The target is a DUF3800 domain-containing protein from Bacteroidota, possibly a single domain of it, and the binder is a nanobody. All structures and outcomes here are model predictions, so experiments might show something different.

Target sequence: MLDFYLLDDDENAPGYPEETGINIIGSIDFETFERLKAKRIIPERFDYHSDFRWDKVLIQQIRNNIQEHMLNDSDVGPLLQLLDIAKAHGSGLMAFAD

Starting design: EVQLVESGGGLVQAGGSLRLSCAASGRIDSSSTLGWFRQAPGKERTFVARISWGGGSTYYADSVKGRFTISRDNAKNTVYLQMNSLKPEDTAIYYCAAKVEVEEGQFKTYWGQGTQVTVSS

Residues are numbered sequentially along each chain, without an antibody numbering scheme, and every change is made in the binder.

In the starting design, the binder's framework residues F37 and F47 rest against target Y16, with F47 also reaching E18. In CDR1, T33 touches target G15. In CDR2, R50 and Y59 meet target E19, R50 through a salt bridge. In CDR3, K99 hydrogen-bonds to the backbone of target G15 and pairs with D51. Binder G105 and F107 form backbone hydrogen bonds with the target strand at R53 and D51, while Q106 lies against target R45 and F46.

Trial 1. Will Y59H with A98S let the binder engage the target more strongly?

Prediction: No, less strongly. Before the changes, binder Y59 lies against target E19, and A98 in CDR3 only grazes target Y16. The variant has no reliable modelled pose, so its contacts cannot explain the loss or show which change is responsible. The starting design is kept.

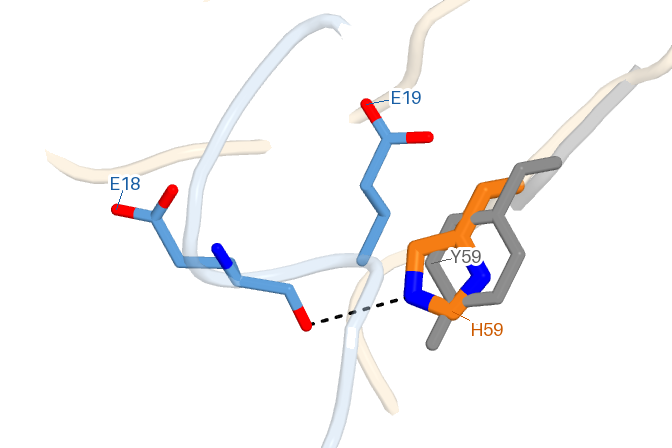
Y59H is shown beside target E18 and E19, with the old side chain gray, the new one orange and target residues blue. In every panel, a dashed line is a polar contact in that particular model; the text goes by what most predictions agree on, which may be fewer bonds.

Trial 2. A colleague thinks that T33L with T109Q binds more poorly than the starting design. Is that true?

Prediction: No, it binds more strongly. Binder L33 touches target G15 as threonine did. In CDR3, T109 has no lasting contact, whereas the longer Q109 lies against target Y16 and hydrogen-bonds to it. That added reach may outweigh a few contacts lost at binder K99, Q106 and F107, though neither change is tested alone. Both are carried forward.

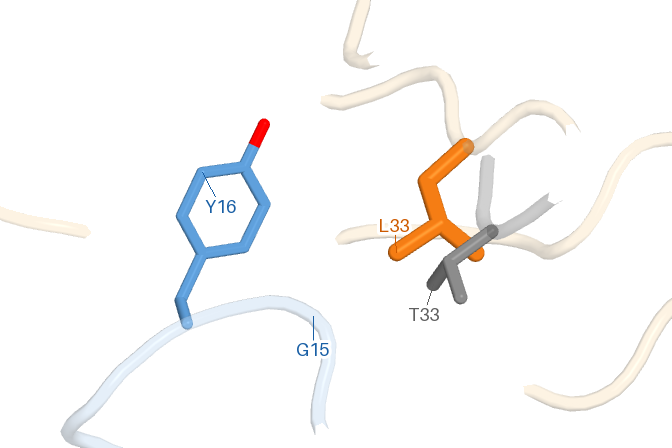
T33L is shown with target G15 and Y16.

Trial 3. What is the likely effect of K99Y?

Prediction: Likely a large loss in binding, and no convincing pose emerges. Binder K99 ties together target G15, Y16 and D51. Tyrosine is bulkier and has no positive charge to offer D51, which probably makes it a poor substitute. K99 stays.

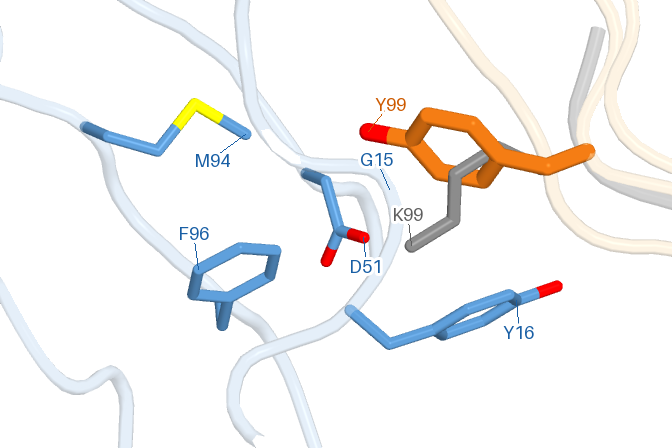
K99Y is laid onto the earlier design's pose, near target G15, Y16, D51, M94 and F96.

Trial 4. How does Y59F with V100T look for binding?

Prediction: Promising, as binding improves. In the best design so far, binder Y59 lies against target E18 and E19 and hydrogen-bonds to the E18 backbone. Phenylalanine gives up that bond but keeps the packing, which suggests the hydroxyl is dispensable. Position 100 in CDR3 makes no steady target contact before or after, so the contacts leave the gain unexplained. Both changes are adopted.

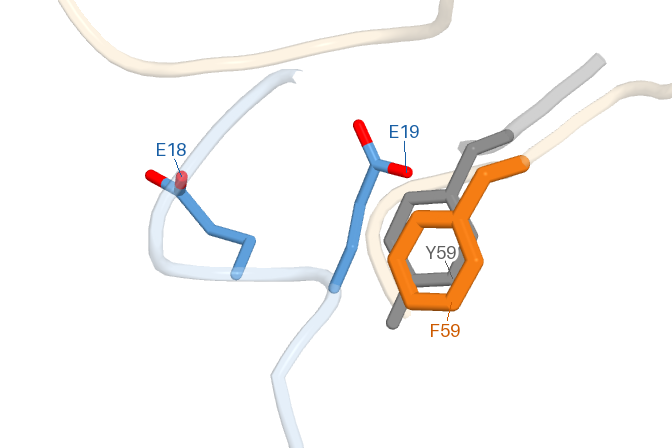
Y59F is shown next to target E18 and E19.

Trial 5. How would you characterise the impact of F59Q on the bound state?

Prediction: The bound state is greatly destabilised. Binder F59 spans target E18 and E19, but glutamine touches only E19. A flat ring probably covers the hydrocarbon parts of these glutamates better than a flexible polar chain does. F59 is retained.

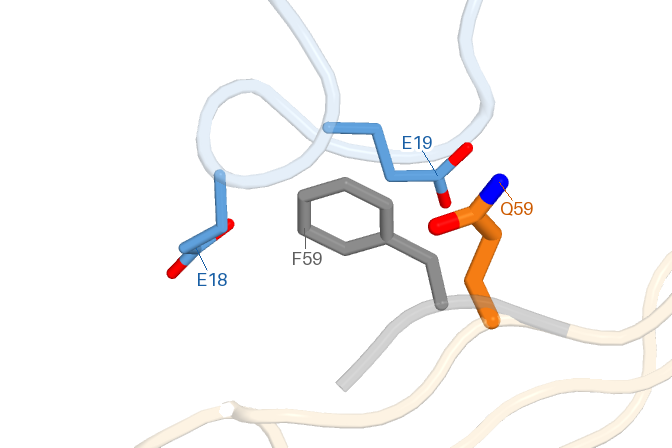
F59Q is shown with target E18 and E19.

Trial 6. Do R50W and F59Y together make the binder stick better to the target?

Prediction: No, they make binding much worse. Binder W50 touches target G15, giving up arginine's contact with Y16 and its salt bridge to E19. Y59 reaches only target E19. Binder L33, F47 and K99 also lose contacts, while E103 and E104 meet target R45, suggesting a shifted fit. Since earlier designs accommodate Y59, tryptophan is the likelier cause, although it is not isolated. Neither change is kept.

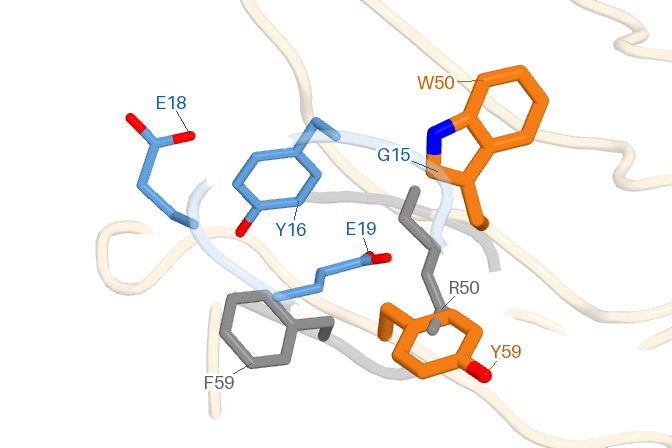
R50W and F59Y are shown among target G15, Y16, E18 and E19.

Trial 7. Will F107W let the binder engage the target more strongly?

Prediction: Yes, more strongly. Binder F107 sits against target A13, D51, F52 and M94. Tryptophan keeps all of these, preserves the backbone bond to D51 and extends to R53. Next door, binder Q106 gains hydrogen bonds to target S50 and the backbones of R45 and D47. The larger ring seems to fill this partly hydrophobic site better and to settle the neighbouring loop. W107 is carried forward.

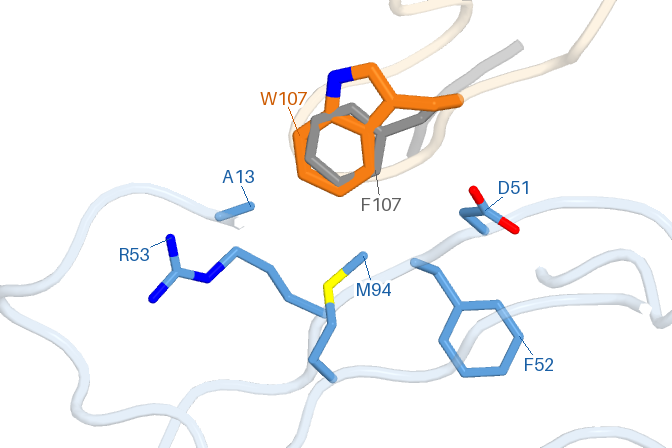
F107W is shown with target A13, D51, F52, R53 and M94.

Trial 8. A colleague expects K99V with G105W to bind more poorly than the best design so far. Do you agree?

Prediction: Yes, far more poorly, and the variant finds no dependable pose. Valine cannot reproduce binder K99's salt bridge to target D51 or its side-chain reach. Binder G105 pairs backbone to backbone with target R53, where tryptophan might crowd or stiffen the loop. Either change could be responsible, and both are dropped.

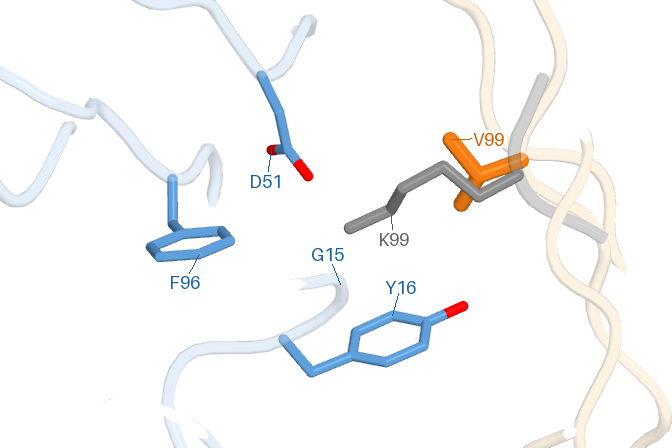
K99V is laid onto the earlier design's pose, beside target G15, Y16, D51 and F96.

Trial 9. What is the likely effect of F59R?

Prediction: Likely a loss in binding. A positive charge might seem suited to target E18 and E19, yet binder R59 forms no salt bridge. Like glutamine, it touches E19 and lets go of E18. Coverage of both residues appears to matter more here than charge, and F59 remains.

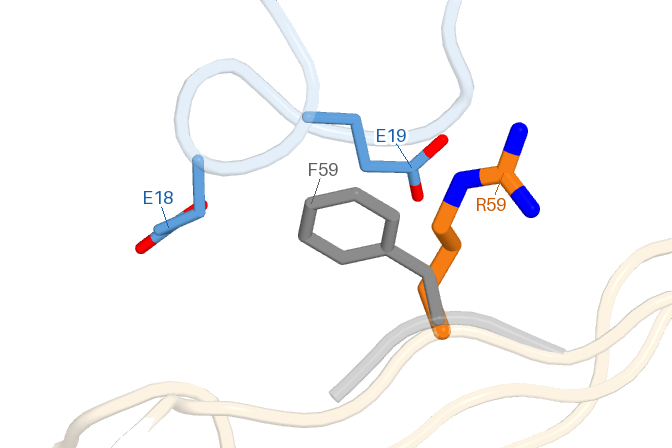
F59R is shown beside target E18 and E19.

Trial 10. How does R50D look for binding?

Prediction: Poor, as binding deteriorates. Binder D50 still touches target Y16, but the salt bridge to E19 gives way to two negative charges close together. That reversal probably accounts for the loss, which a new contact between binder L33 and target Y16 does not offset. R50 stays.

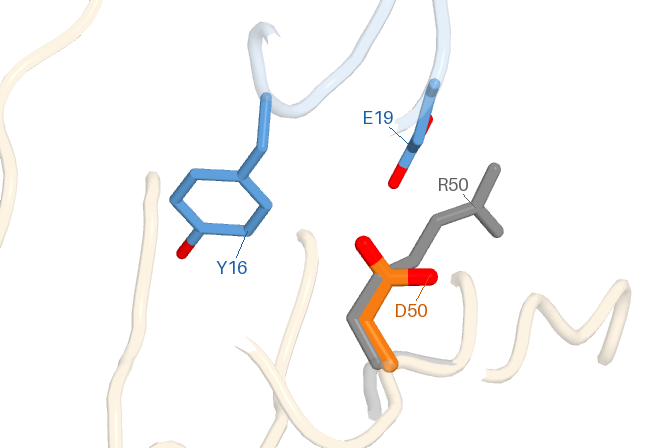
R50D is shown with target Y16 and E19.

Trial 11. How would you characterise the impact of W107T with Q109M on the bound state?

Prediction: The bound state is severely destabilised. Binder T107 keeps the backbone bond to target D51 but loses all of tryptophan's packing. M109 still touches target Y16, without glutamine's hydrogen bond. The bond from binder G105 to target R53 also disappears. Emptying the ring's site is plausibly the larger cost, though the two changes cannot be separated. Both are discarded.

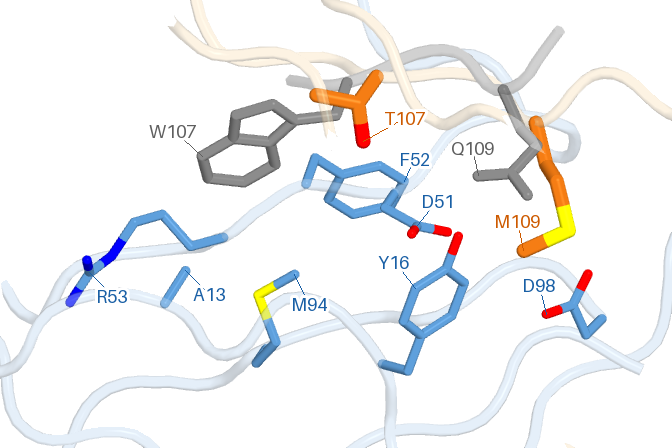
W107T and Q109M are shown with target A13, Y16, D51, F52, R53, M94 and D98.

Trial 12. Do Q106D and K108T together make the binder stick better to the target?

Prediction: No, they make binding far worse. Binder Q106 hydrogen-bonds to target R45, D47 and S50 and nestles against F46 and F52, whereas the shorter aspartate only brushes this region. T108 loses lysine's salt bridge to target D47 and makes no steady contact. The pair also makes CDR3 more negative near target D47 and D51, which may add to the cost. Q106 and K108 remain.

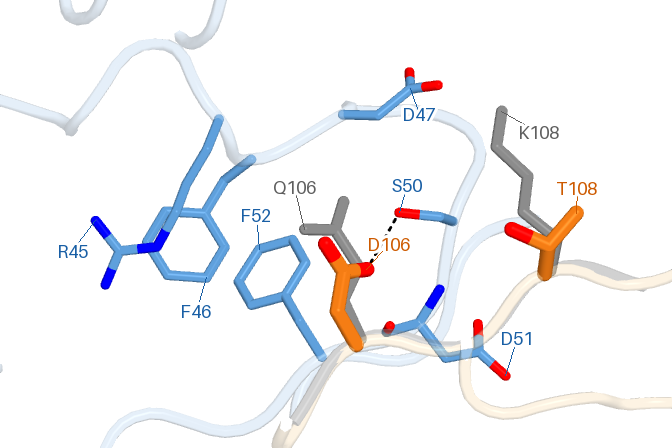
Q106D and K108T are shown near target R45, F46, D47, S50, D51 and F52.

Trial 13. Will Q106F with W107N let the binder engage the target more strongly?

Prediction: No, less strongly. Binder F106 preserves the packing against target F46, S50 and F52, but its ring cannot make glutamine's hydrogen bonds. N107 retains only the backbone bond to target D51, and binder G105 again loses its bond to target R53. Backbone pairing at 107 seems insufficient without a large side chain, though both changes may contribute. Neither is adopted.

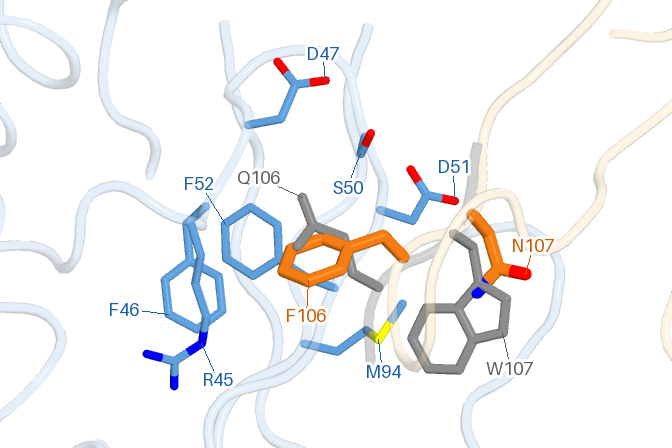
Q106F and W107N are shown with target R45, F46, D47, S50, D51, F52 and M94.

Trial 14. A colleague suspects that K108Y binds more poorly than the best design so far. Is that so?

Prediction: Yes, much more poorly. Binder K108 forms a salt bridge with target D47, which neutral tyrosine cannot replace. Lost charge, added bulk or both may be to blame, since there is no trustworthy pose to inspect. K108 is kept.

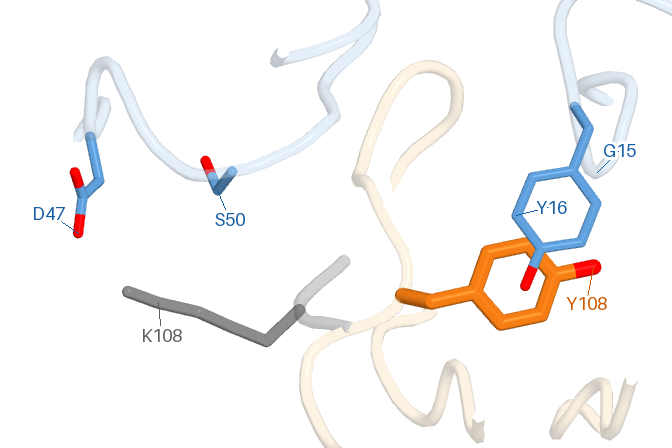
K108Y is laid onto the earlier design's pose, near target G15, Y16, D47 and S50.

Trial 15. What is the likely effect of L33T with A97L?

Prediction: Likely a loss in binding. Binder T33 only skims target G15, where leucine sits firmly. At the base of CDR3, L97 presses on target Y16, which alanine hardly reaches. Meanwhile, binder Q109 leaves target Y16 and bonds to D51. L97 may be displacing it, but the return to T33 could also matter. Both changes are set aside.

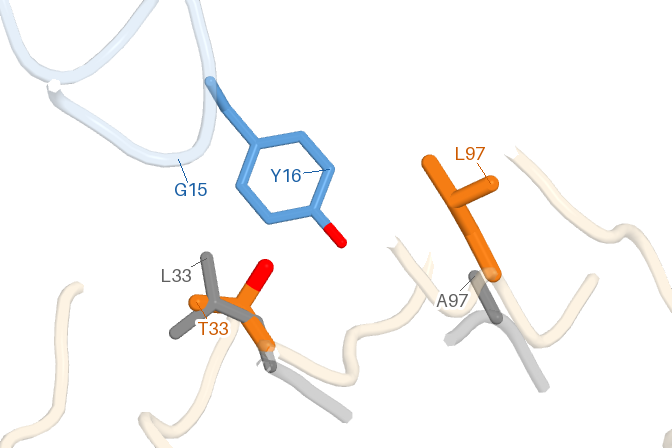
L33T and A97L are shown beside target G15 and Y16.

Trial 16. How does L33K with W107Y look for binding?

Prediction: Very poor, as binding deteriorates sharply. Binder K33 still touches target G15 and adds a hydrogen bond to the A13 backbone. Y107 keeps most of tryptophan's contacts but misses target R53, and binder Q106 loses the hydrogen bonds that arrived with W107. This supports the idea that tryptophan steadies its neighbour, although placing a charge at 33 may carry its own cost. L33 and W107 stay.

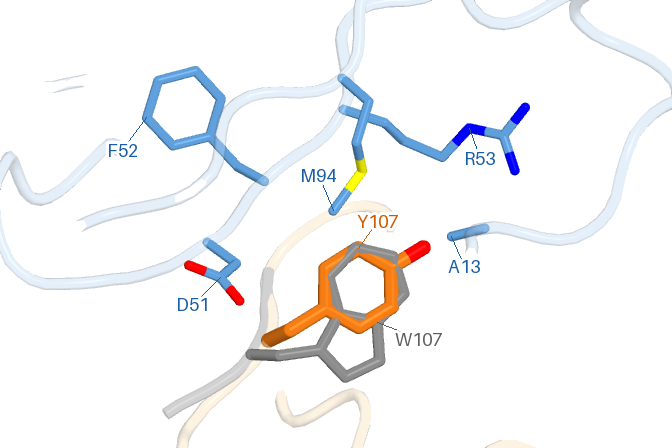
W107Y is shown with target A13, D51, F52, R53 and M94.

Trial 17. Do L33M and R50L together make the binder stick better to the target?

Prediction: No, they make binding much worse. Binder M33 touches target G15 as leucine does. L50 lies against target Y16 and E19 but cannot form the salt bridge, the clearest loss in this pair. Yet R50D alone is predicted to cost less, so charge is probably only part of the explanation. Neither change is kept.

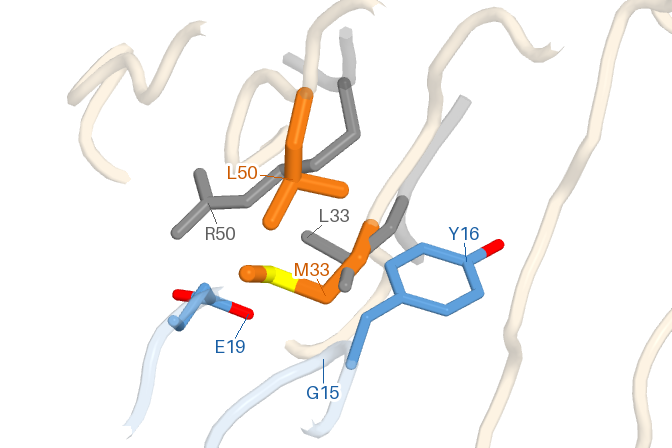
R50L and L33M are shown with target G15, Y16 and E19.

The best design overall comes from trial 7. It carries T33L, Y59F, V100T, F107W and T109Q, has a confidently modelled interface and is predicted to bind far better than the starting design.

Final design: EVQLVESGGGLVQAGGSLRLSCAASGRIDSSSLLGWFRQAPGKERTFVARISWGGGSTFYADSVKGRFTISRDNAKNTVYLQMNSLKPEDTAIYYCAAKTEVEEGQWKQYWGQGTQVTVSS

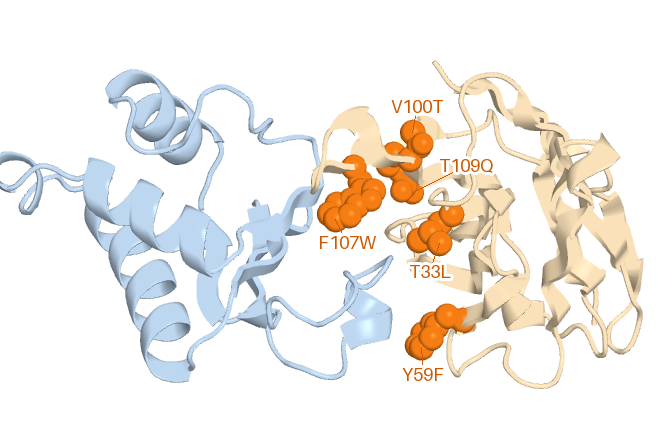
The whole final complex is shown with the target pale blue, the binder pale orange and the side chains that differ from the start as orange spheres.

The predictions favor a binder that holds two neighbouring parts of this target. Along the strand from target D51 to R53, they favor backbone pairing through binder G105 and W107, with tryptophan's large ring also covering target A13 and M94. Beside it, binder Q106 offers the length and hydrogen bonding to engage target R45, D47 and S50.

Around target G15 to E19, they favor hydrophobic cover: binder L33 on G15, the framework's F37 and F47 (never varied here) on Y16, and F59 across E18 and E19. Binder Q109 adds a hydrogen bond to target Y16, although its benefit is never separated from that of L33.

Positive charge is favored where it forms a salt bridge: binder R50 with target E19, K99 with target D51 and K108 with target D47. The predictions argue against replacing those basic residues, putting a flexible polar chain at 59 or shrinking the ring at 107. Extra bulk at 97 or 105 and replacements for Q106 also look unfavorable, though these are seen only in paired changes.